The target is a protein-tyrosine-phosphatase from Gemmatimonadota, possibly one domain of a longer protein. Enzymes of this family remove phosphate from tyrosine side chains.

Target sequence: MSEGRRETPDLARVRNLLFVCTGNTCRSPMAEVLARAALAARLPDVAVESAGTFAAPGVPAAEDARAVTARHGLDLEDHRSRPLTPDMAARADLVLCMSESHRRSASELGAGGRAVLLSHYLPEGDPLRDRSIVDPVGGGPEAYRDAFEVLERAVDDLAARLIQARAGRPGRRDED

The binder is a 64-residue minibinder whose two helices both reach the target.

Starting binder sequence: SKEEKLEYFLDEYRENSKSLRQRLKYFEKERKENGDEKKLVKLLEEIIDANIKFIEKMIKILLQ

Structure prediction before any mutation:
Amino acid sequence: MSEGRRETPDLARVRNLLFVCTGNTCRSPMAEVLARAALAARLPDVAVESAGTFAAPGVPAAEDARAVTARHGLDLEDHRSRPLTPDMAARADLVLCMSESHRRSASELGAGGRAVLLSHYLPEGDPLRDRSIVDPVGGGPEAYRDAFEVLERAVDDLAARLIQARAGRPGRRDED
Amino acid sequence: SKEEKLEYFLDEYRENSKSLRQRLKYFEKERKENGDEKKLVKLLEEIIDANIKFIEKMIKILLQ
């Protein structure tokens, strides 16, 4: 088999998304609820979860994360944090990481090449593409709004790619 | 390089510390509301462990 693999996972086969940040109280819960909303109508079979590389179980999302999410018509009140485990990393078809540190941790726990930066899915030309998504903790509501907006753009593009990959594109002849 | 590894590791440590501070605020609020101190004691143990792991990682990077 080819080595030096650079490929992202095959998006047509994705059925389980896992978003990863540090505490699972800010960035990854916001990304989770954004992705669940973006995929609900077209790919309802895709499970969406989140976890933290350094999280306690059972902690609610941060107040500012809940507030910015609510302003966008989404609900994060029932979120409870979870530590990232080897079983979660192994189960996920795509592990979407906020930073390079999260990506390395998830990869080492068993995700391997399925751990990627979420910001990779920002459009080409976006200056934040392939950069870590800034941790909003301590930055107040403006920092949470800024982080939410980056997450929304990246998640919307990822969702569009998942939908397109599942549907097939012009050039696919057989079937389906 | 060692410098790049140290900076990366320090960033990870800073994020972990922010996460611990958020948990401290949340569990302190719970303690005030229901008197249960067990989660705060457990958090103290986790803080100690995190700092030991930080020191061990730093030493490992410096000795490479």
């Amino acid at each position: 088999m080819s080595e030096g693999r650079r490929e992202t996972p095959d998006l047509a086969r994705v059925r389980n998304l896992l978003f990863v940040c540090t505490g699972n109280t800010c960035r990854s819960p916001m990304a989770e609820v954004l992705a669940r909303a973006a995929l609900a109508a077209r790919l309802p079979d895709v499970a969406v979860e989140s976890a933290g590389t350094f999280a306690a179980p059972g902690v609610p999302a941060a107040e500012d994360a809940r507030a910015v999410t609510a302003r966008h018509g989404l609900d994060l009140e029932d979120h409870r944090s979870r530590p990232l485990t080897p079983d979660m990393a192994a189960r996920a078809d795509l592990v979407l990481c906020m930073s390079e540190s999260h990506r390395r941790s998830a990869s080492e726990l068993g995700a391997g090449g399925r751990a990627v930066l979420l910001s990779h899915y920002l459009p080409e030309g976006d200056p934040l593409r392939d950069r870590s998504i800034v941790d909003p903790v301590g930055g107040g509501p403006e920092a949470y709004r800024d982080a939410f907006e980056v997450l929304e753009r990246a998640v919307d593009d990822l969702a569009a790619r998942l939908i397109q990959a599942r549907a097939g594109r012009p050039g696919r002849r057989d079937e389906d | 390089s060692k410098e790049e590894k140290l900076e990366y590791f320090l960033d990870e440590y800073r994020e972990n510390s922010k996460s611990l501070r958020q948990r401290l605020k949340y569990f302190e609020k719970e303690r005030k509301e229901n008197g249960d101190e067990k989660k705060l004691v457990k958090l103290l143990e986790e803080i100690i462990d995190a700092n030991i792991k930080f020191i061990e990682k730093m030493i490992k990077i410096l000795l490479q």

The site combines several surfaces. Target T22, G23, T25 and R27 lie close together in sequence, with D135 and V137 nearby in the fold. A mostly apolar loop runs from F54 through A55, A56 and P57 to V59, P60 and A62. S101, R104 and S105 add a polar, positively charged helical edge. Binder helix 1 supplies most of the contacts, and helix 2 adds A50 against target F54.

All structures are modelled, and every change in binding reported here is a computed prediction, not a measurement.

## Mutant 1: A50L

The swap is on helix 2 of the binder, where A50 packs against target F54.

Effect on affinity, A50L: predicted beneficial. L50 still packs on F54. The likely reason is size: leucine offers more apolar surface to an aromatic neighbour. L50 enters the parent sequence.

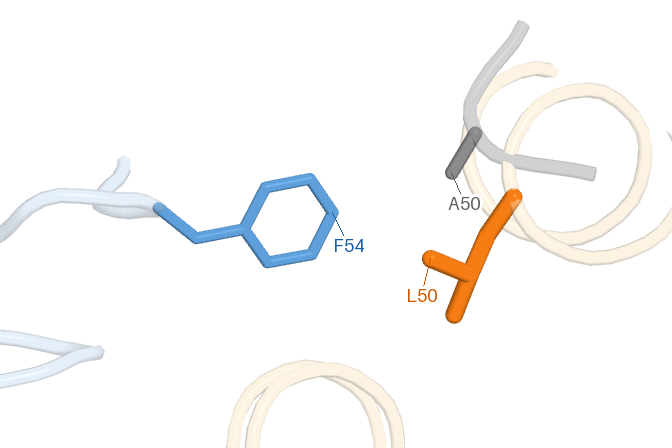
A50L in close-up, with the old side chain gray, the new one orange and target F54 blue. The close-ups each come from a single predicted structure, whose polar contacts are dashed; the text counts only contacts that most of the models share.

## Mutant 2: Y8E/K29L

Both swaps are on helix 1. Y8 packs on target S101 and R104, while K29 only grazes target E63.

With Y8E/K29L, this binder is predicted to grip the target far worse. The model no longer settles on a trustworthy pose, so no new contacts can be read. Losing the aromatic ring at position 8 may contribute, but the two swaps are not separated. The parent sequence stays as it was.

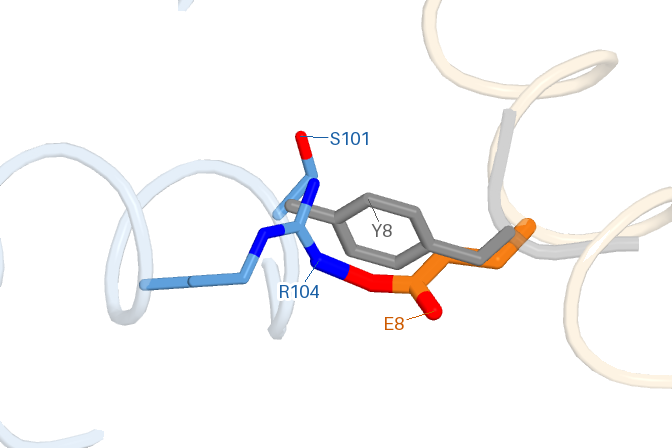
Y8E in close-up, with target S101 and R104.

## Mutant 3: E12I/K18I/Q22G/Y26E

Four helix 1 positions change. E12 lightly touches target S101, K18 and Q22 pack on V137, and Y26 packs on V59 and P60.

Swapped into the parent sequence, the E12I/K18I/Q22G/Y26E change is predicted to impair binding severely. Again the model gives no dependable placement. One plausible factor is Y26E, which puts a charge where an aromatic ring met apolar residues, though any of the four could matter. The parent sequence is kept.

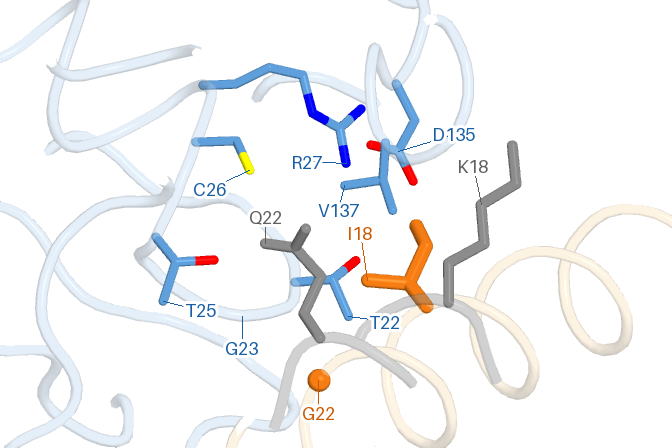
K18I and Q22G laid onto the earlier design's pose, near target T25, R27, D135 and V137.

## Mutant 4: E12T/R23G/Y26I/F27W

These swaps also sit on helix 1. E12 brushes target S101. R23 hydrogen-bonds through its side chain to the backbone of F54 and packs on A55 and A56. Y26 packs on V59 and P60, and F27 on V59.

Effect on affinity, E12T/R23G/Y26I/F27W: predicted detrimental. The binder shifts on the target. I26 reaches T25, V59, P60 and A62, and K18 gains a salt bridge with D135, yet G23 merely grazes V59 and W27 has no lasting contact. The near-empty position 23 probably costs more than these gains return, although the swaps came together. The parent sequence does not change.

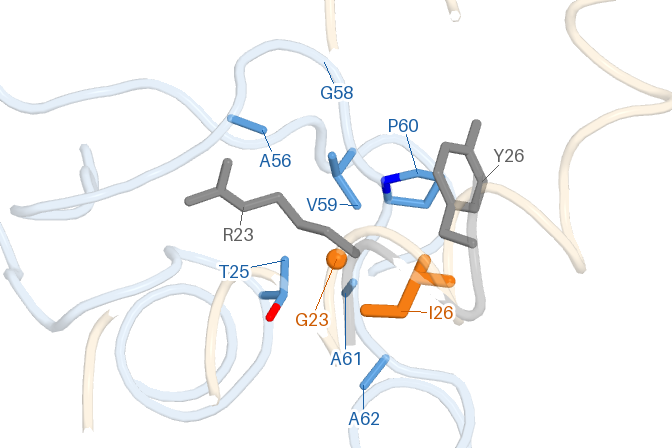
Y26I and R23G in close-up, with target T25, A56, V59, P60 and A62.

## Mutant 5: E12A

A single swap on helix 1 removes E12, whose contact with target S101 is slight.

With E12A, this binder is predicted to grip the target far worse. No reliable pose emerges. Alanine removes both charge and polarity, which may matter beside S101, but so light a contact does not fully explain so large a loss. E12 stays in the parent sequence.

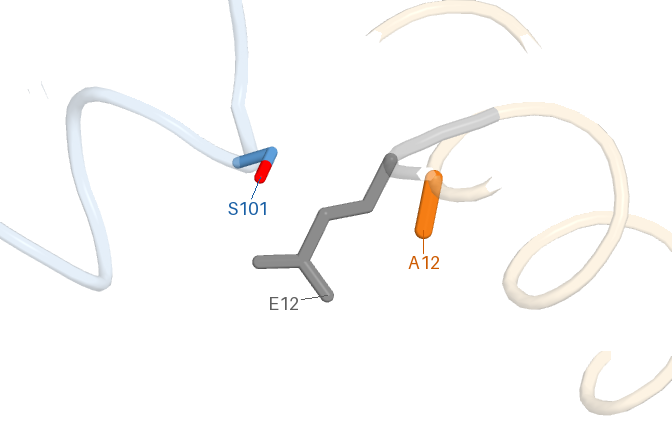
E12A laid onto the earlier design's pose, with target S101.

## Mutant 6: L20M

L20, on helix 1, packs on target F54. The swap exchanges one apolar side chain for another.

Swapped into the parent sequence, the L20M change is predicted to impair binding. M20 still packs on F54, so the contacts give no reason for the loss. The parent sequence keeps L20.

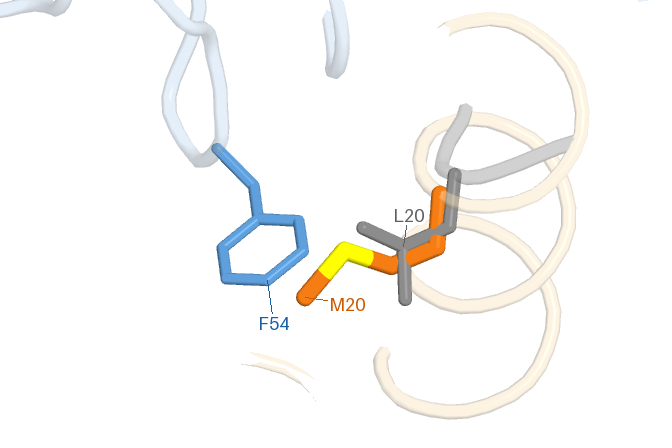
L20M in close-up, with target F54.

## Mutant 7: K18R/R23F

On helix 1, K18 packs on target V137. R23 packs on A55 and A56, and its side chain hydrogen-bonds to the backbone of F54.

Effect on affinity, K18R/R23F: predicted beneficial. R18 packs on D135 and V137 and forms a salt bridge with D135. F23 packs on G23, F54, A55 and V59 of the target. There are costs: L20 loses its contact with F54, and F27 its contact with V59. Opposite charge at 18 and aromatic packing at 23 probably outweigh them, but neither swap can be credited alone. Both join the parent sequence.

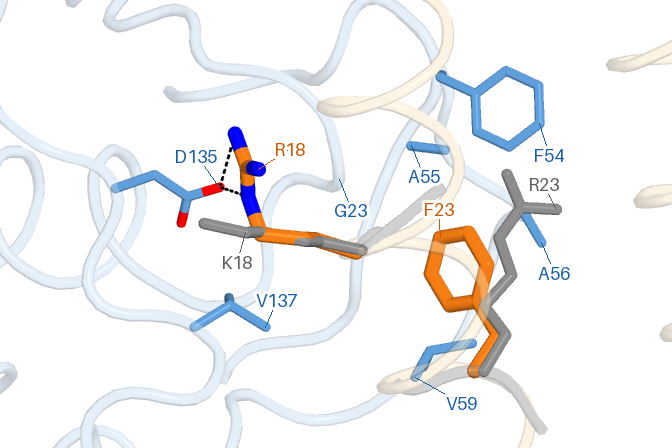
R23F and K18R in close-up, with target F54, A55, V59, D135 and V137.

## Mutant 8: N16S

N16, on helix 1, packs on target F54. Serine is smaller but still polar.

With N16S, this binder is predicted to grip the target worse. S16 still packs on F54, and neighbouring S19 now does too, so the listed contacts do not account for the drop. N16 remains in the parent sequence.

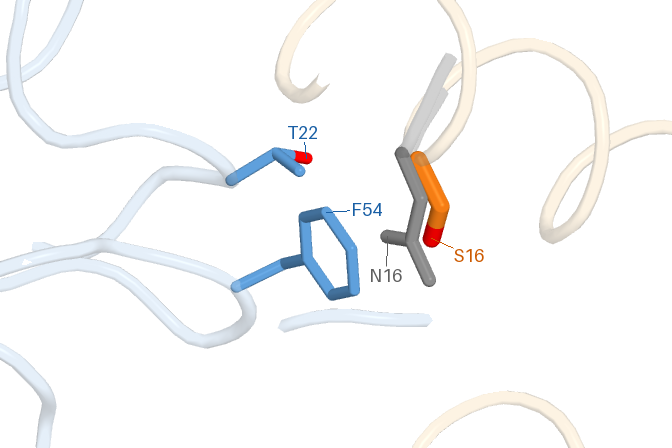
N16S in close-up, with target T22 and F54.

## Mutant 9: R14K/S19I/F23I/L50A

Three swaps are on helix 1 and one on helix 2. R14 has no lasting target contact. The S19 side chain hydrogen-bonds to the backbone of target G23. F23 packs on G23, F54, A55 and V59, and L50 on F54, A55 and A56.

Swapped into the parent sequence, the R14K/S19I/F23I/L50A change is predicted to impair binding. I19 packs on T22, G23 and F54, but I23 only skims A56 and A50 keeps just F54. Reduced apolar contact at 23 and 50 is a likely contributor, with the four effects unseparated. The parent sequence is retained.

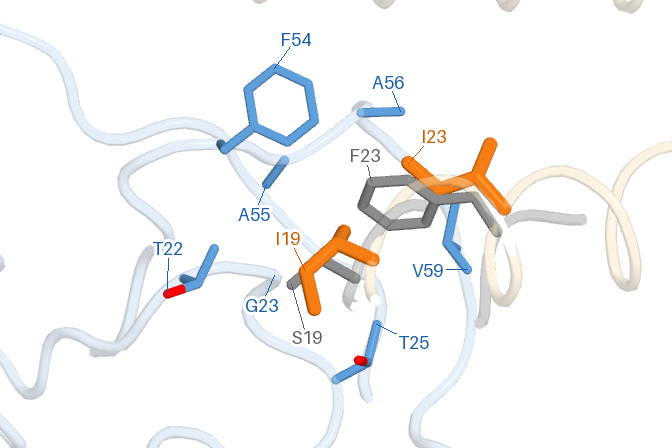
F23I and S19I in close-up, with target T22, G23, F54, A55 and V59.

## Mutant 10: N16H/L20A

Both swaps are on helix 1. N16 packs on target F54, while L20 no longer has a lasting target contact in this parent.

Effect on affinity, N16H/L20A: predicted detrimental. H16 just brushes F54, and A20 touches nothing steadily. S19 loses its hydrogen bond to G23, and F23 loses F54 and A55. K29 gains a salt bridge with E63, and binder F54 now packs on target F54. The weakened packing of F23 may explain the drop, but neither swap is isolated. The parent sequence carries on unaltered.

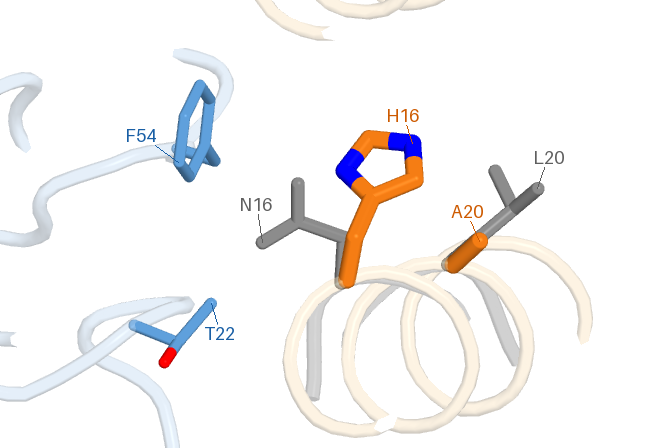
N16H and L20A in close-up, with target T22 and F54.

## Mutant 11: E12T/K29F/L50F/N51S

Two swaps fall on each helix. E12 grazes target S101 and S105, and K29 lies near the like-charged R66. On helix 2, L50 packs on F54, A55 and A56, and N51 on F54.

With E12T/K29F/L50F/N51S, this binder is predicted to grip the target worse. F50 keeps all three of L50's contacts, but F29 and S51 have none that last. E15 gains a hydrogen bond to S101 while losing its hydrogen bond to T22 and its salt bridge with R27. That lost charge pairing is a plausible cause, shared among four swaps. The parent sequence is unaffected.

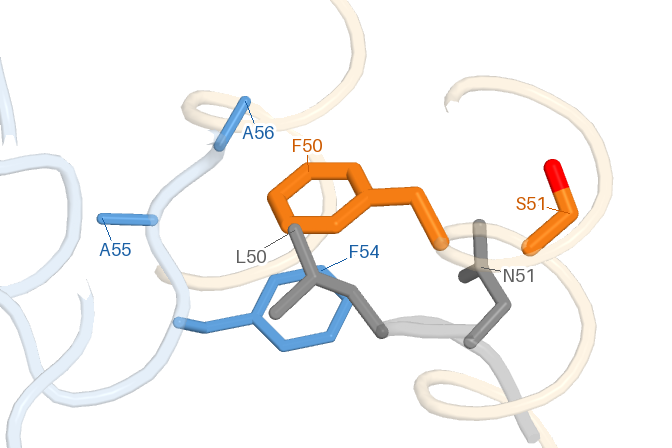
L50F and N51S in close-up, with target F54, A55 and A56.

## Mutant 12: S19E/L50N

S19 on helix 1 hydrogen-bonds through its side chain to the backbone of target G23. L50 on helix 2 packs on F54, A55 and A56.

Swapped into the parent sequence, the S19E/L50N change is predicted to impair binding severely. E19 packs on T22 and G23 and hydrogen-bonds to T25, but sits near the like-charged D135. N50 packs on F54 and hydrogen-bonds to the backbone of A55, while F23 loses F54 and A55. Repulsion at 19 and a polar group at 50 may both contribute. Neither swap is adopted.

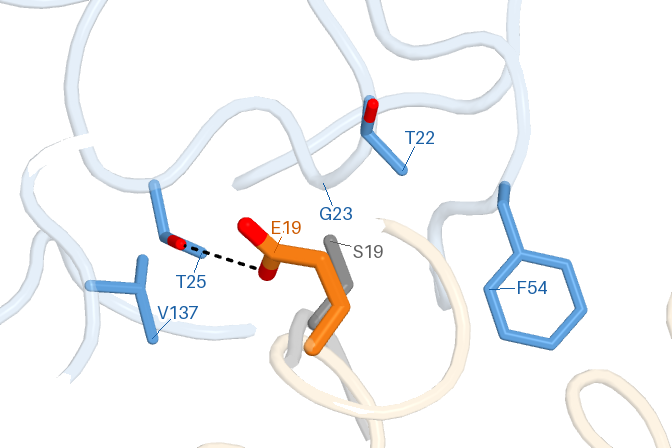
S19E in close-up, with target T22, G23, T25 and F54.

## Mutant 13: Y8A/R18N/K29R/L43I

Y8 packs on target R104, R18 packs on D135 and V137 with a salt bridge to D135, and K29 lies near R66. On helix 2, L43 grazes A56 and V59.

Effect on affinity, Y8A/R18N/K29R/L43I: predicted detrimental. A8 scarcely meets R104. N18 keeps a hydrogen bond to D135 and its packing on V137, but not the salt bridge. R29 pairs with E63 and remains near R66, while I43 grazes only A56. Loss of charge pairing at 18 is one likely factor among the four swaps. The parent sequence holds.

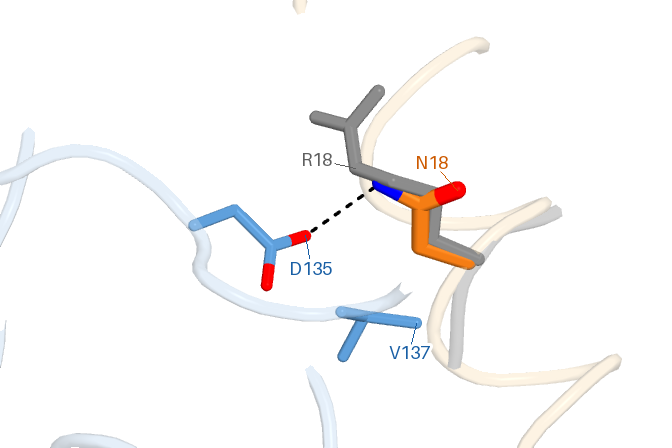
R18N in close-up, with target D135 and V137.

## Mutant 14: Y8L/F23P/Y26R/L50Q

Y8 packs on target R104, F23 on G23, F54, A55 and V59, and Y26 on V59 and P60, all from helix 1. L50, on helix 2, packs on F54, A55 and A56.

With Y8L/F23P/Y26R/L50Q, this binder is predicted to grip the target far worse. The modelled complex has no pose worth trusting. Proline is a poor fit inside a helix, so F23P is a reasonable suspect, but the other swaps also alter contact residues. All four are set aside.

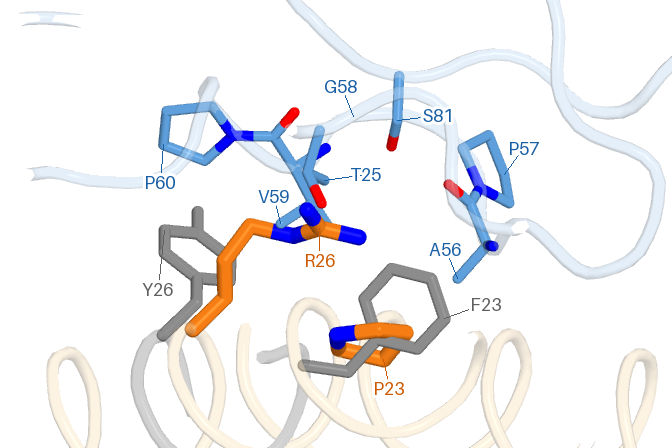
F23P and Y26R laid onto the earlier design's pose, near target A56, V59 and P60.

## Mutant 15: N16H/S19T/Q22F/N51L

On helix 1, N16 packs on target F54, the S19 side chain hydrogen-bonds to the backbone of G23, and Q22 packs on V137. On helix 2, N51 packs on F54.

Swapped into the parent sequence, the N16H/S19T/Q22F/N51L change is predicted to boost binding. H16 keeps F54, T19 packs on T22 and F54, and F22 packs on T25 and A62. L51 has no lasting contact, but binder F54 now packs on target F54. Y8 loses R104. The added apolar surface of F22 probably helps, though the gain belongs to the set. All four enter the parent sequence.

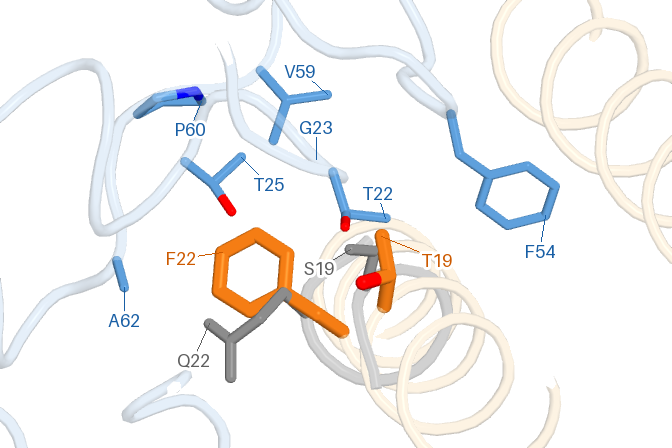
Q22F and S19T in close-up, with target T22, T25, F54 and A62.

## Mutant 16: I55V

I55, on helix 2, has no lasting contact with the target. Valine is slightly smaller and equally apolar.

Effect on affinity, I55V: none expected. V55 has no lasting contact either, which fits a mild swap away from the interface. The parent sequence keeps I55.

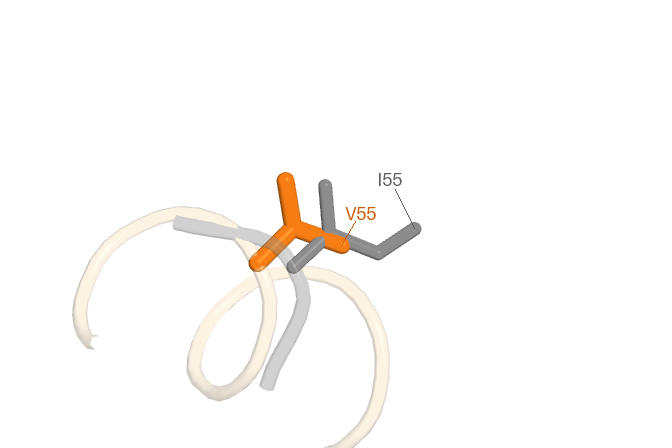
I55V in close-up, with no target residue near enough to be drawn.

## Mutant 17: E12D/F22E/F23Q/I47M

On helix 1, E12 hydrogen-bonds to target S101, F22 packs on T25 and A62, and F23 packs on G23, T25, A55, A56 and V59. I47, on helix 2, has no lasting target contact.

With E12D/F22E/F23Q/I47M, this binder is predicted to grip the target far worse. D12 keeps the bond to S101, and M47 still touches nothing steadily. E22 moves to V137, and the Q23 side chain hydrogen-bonds to the backbone of F54 and A56. L50 loses A55 and A56. Replacing two aromatic rings with polar groups probably costs more than the new hydrogen bonds repay, though the swaps are not separated. The parent sequence remains in place.

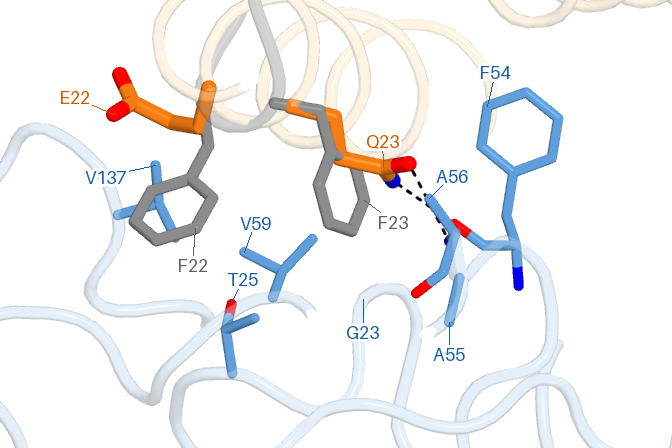
F23Q and F22E in close-up, with target T25, F54, A55, A56 and V59.

## Mutant 18: R31Y

R31, on helix 1, makes no lasting contact with the target. The swap trades a positive charge for an aromatic ring.

Swapped into the parent sequence, the R31Y change is not predicted to alter binding. Y31 also lacks a lasting contact, and R18 newly packs on D135. A position this detached from the target likely has little direct influence. R31 is kept.

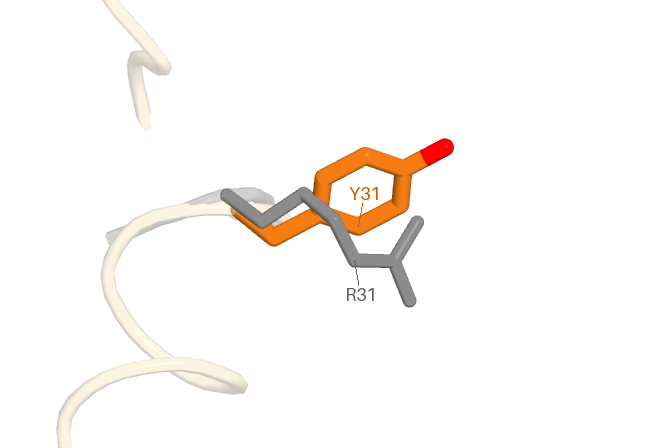
R31Y in close-up, with no target residue near enough to be drawn.

## The design that stands

The overall best is the N16H/S19T/Q22F/N51L mutant, which also carries A50L, K18R and R23F. It is predicted to bind far better than the starting design.

Final binder sequence: SKEEKLEYFLDEYREHSRTLRFFLKYFEKERKENGDEKKLVKLLEEIIDLLIKFIEKMIKILLQ

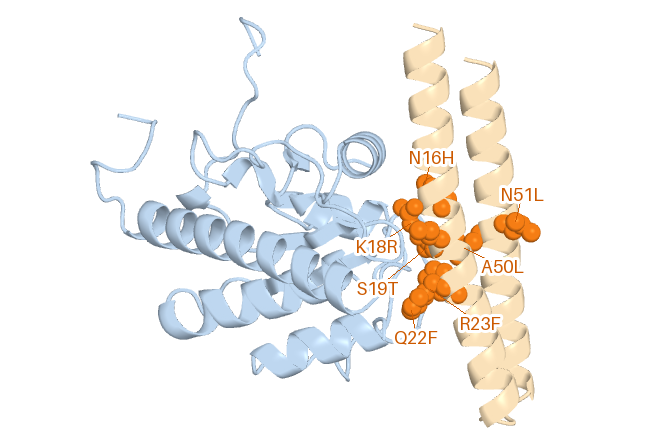
The whole final complex, with the target pale blue, the binder pale orange and the side chains that differ from the start shown as orange spheres.

## What this target wants from a binder

The predictions favor an apolar, partly aromatic face against the target's F54-to-A62 loop. Binder positions 22, 23 and 26 carry much of it. Phenylalanine at 22 and 23 appears in the best design, and every replacement tried for Y26 belongs to a losing set. At position 50, leucine beats alanine in a direct comparison. Polar replacements there appear only in sets predicted to be far worse, and phenylalanine brings no visible gain in its mixed set.

Charge needs matching to place. Position 18 favors arginine, which can pair with target D135, and E15 pairs with R27 although D135 is also close. An extra acid at 19 looks risky, while threonine fits the best set. E12 should stay: its loss to alanine is severe on its own, even though its contacts only partly explain why.

Other lessons are less certain. Y8 appears worth keeping, but its replacements were never tested alone. Histidine at 16 loses in one set and wins in another, so its value seems to depend on its neighbours. L20 is sensitive even to methionine, for no visible reason. Positions 31 and 55, away from the target, tolerate the single swaps tried. The predictions advise against glycine or proline at 23, and against giving up aromatic packing there for hydrogen bonds alone.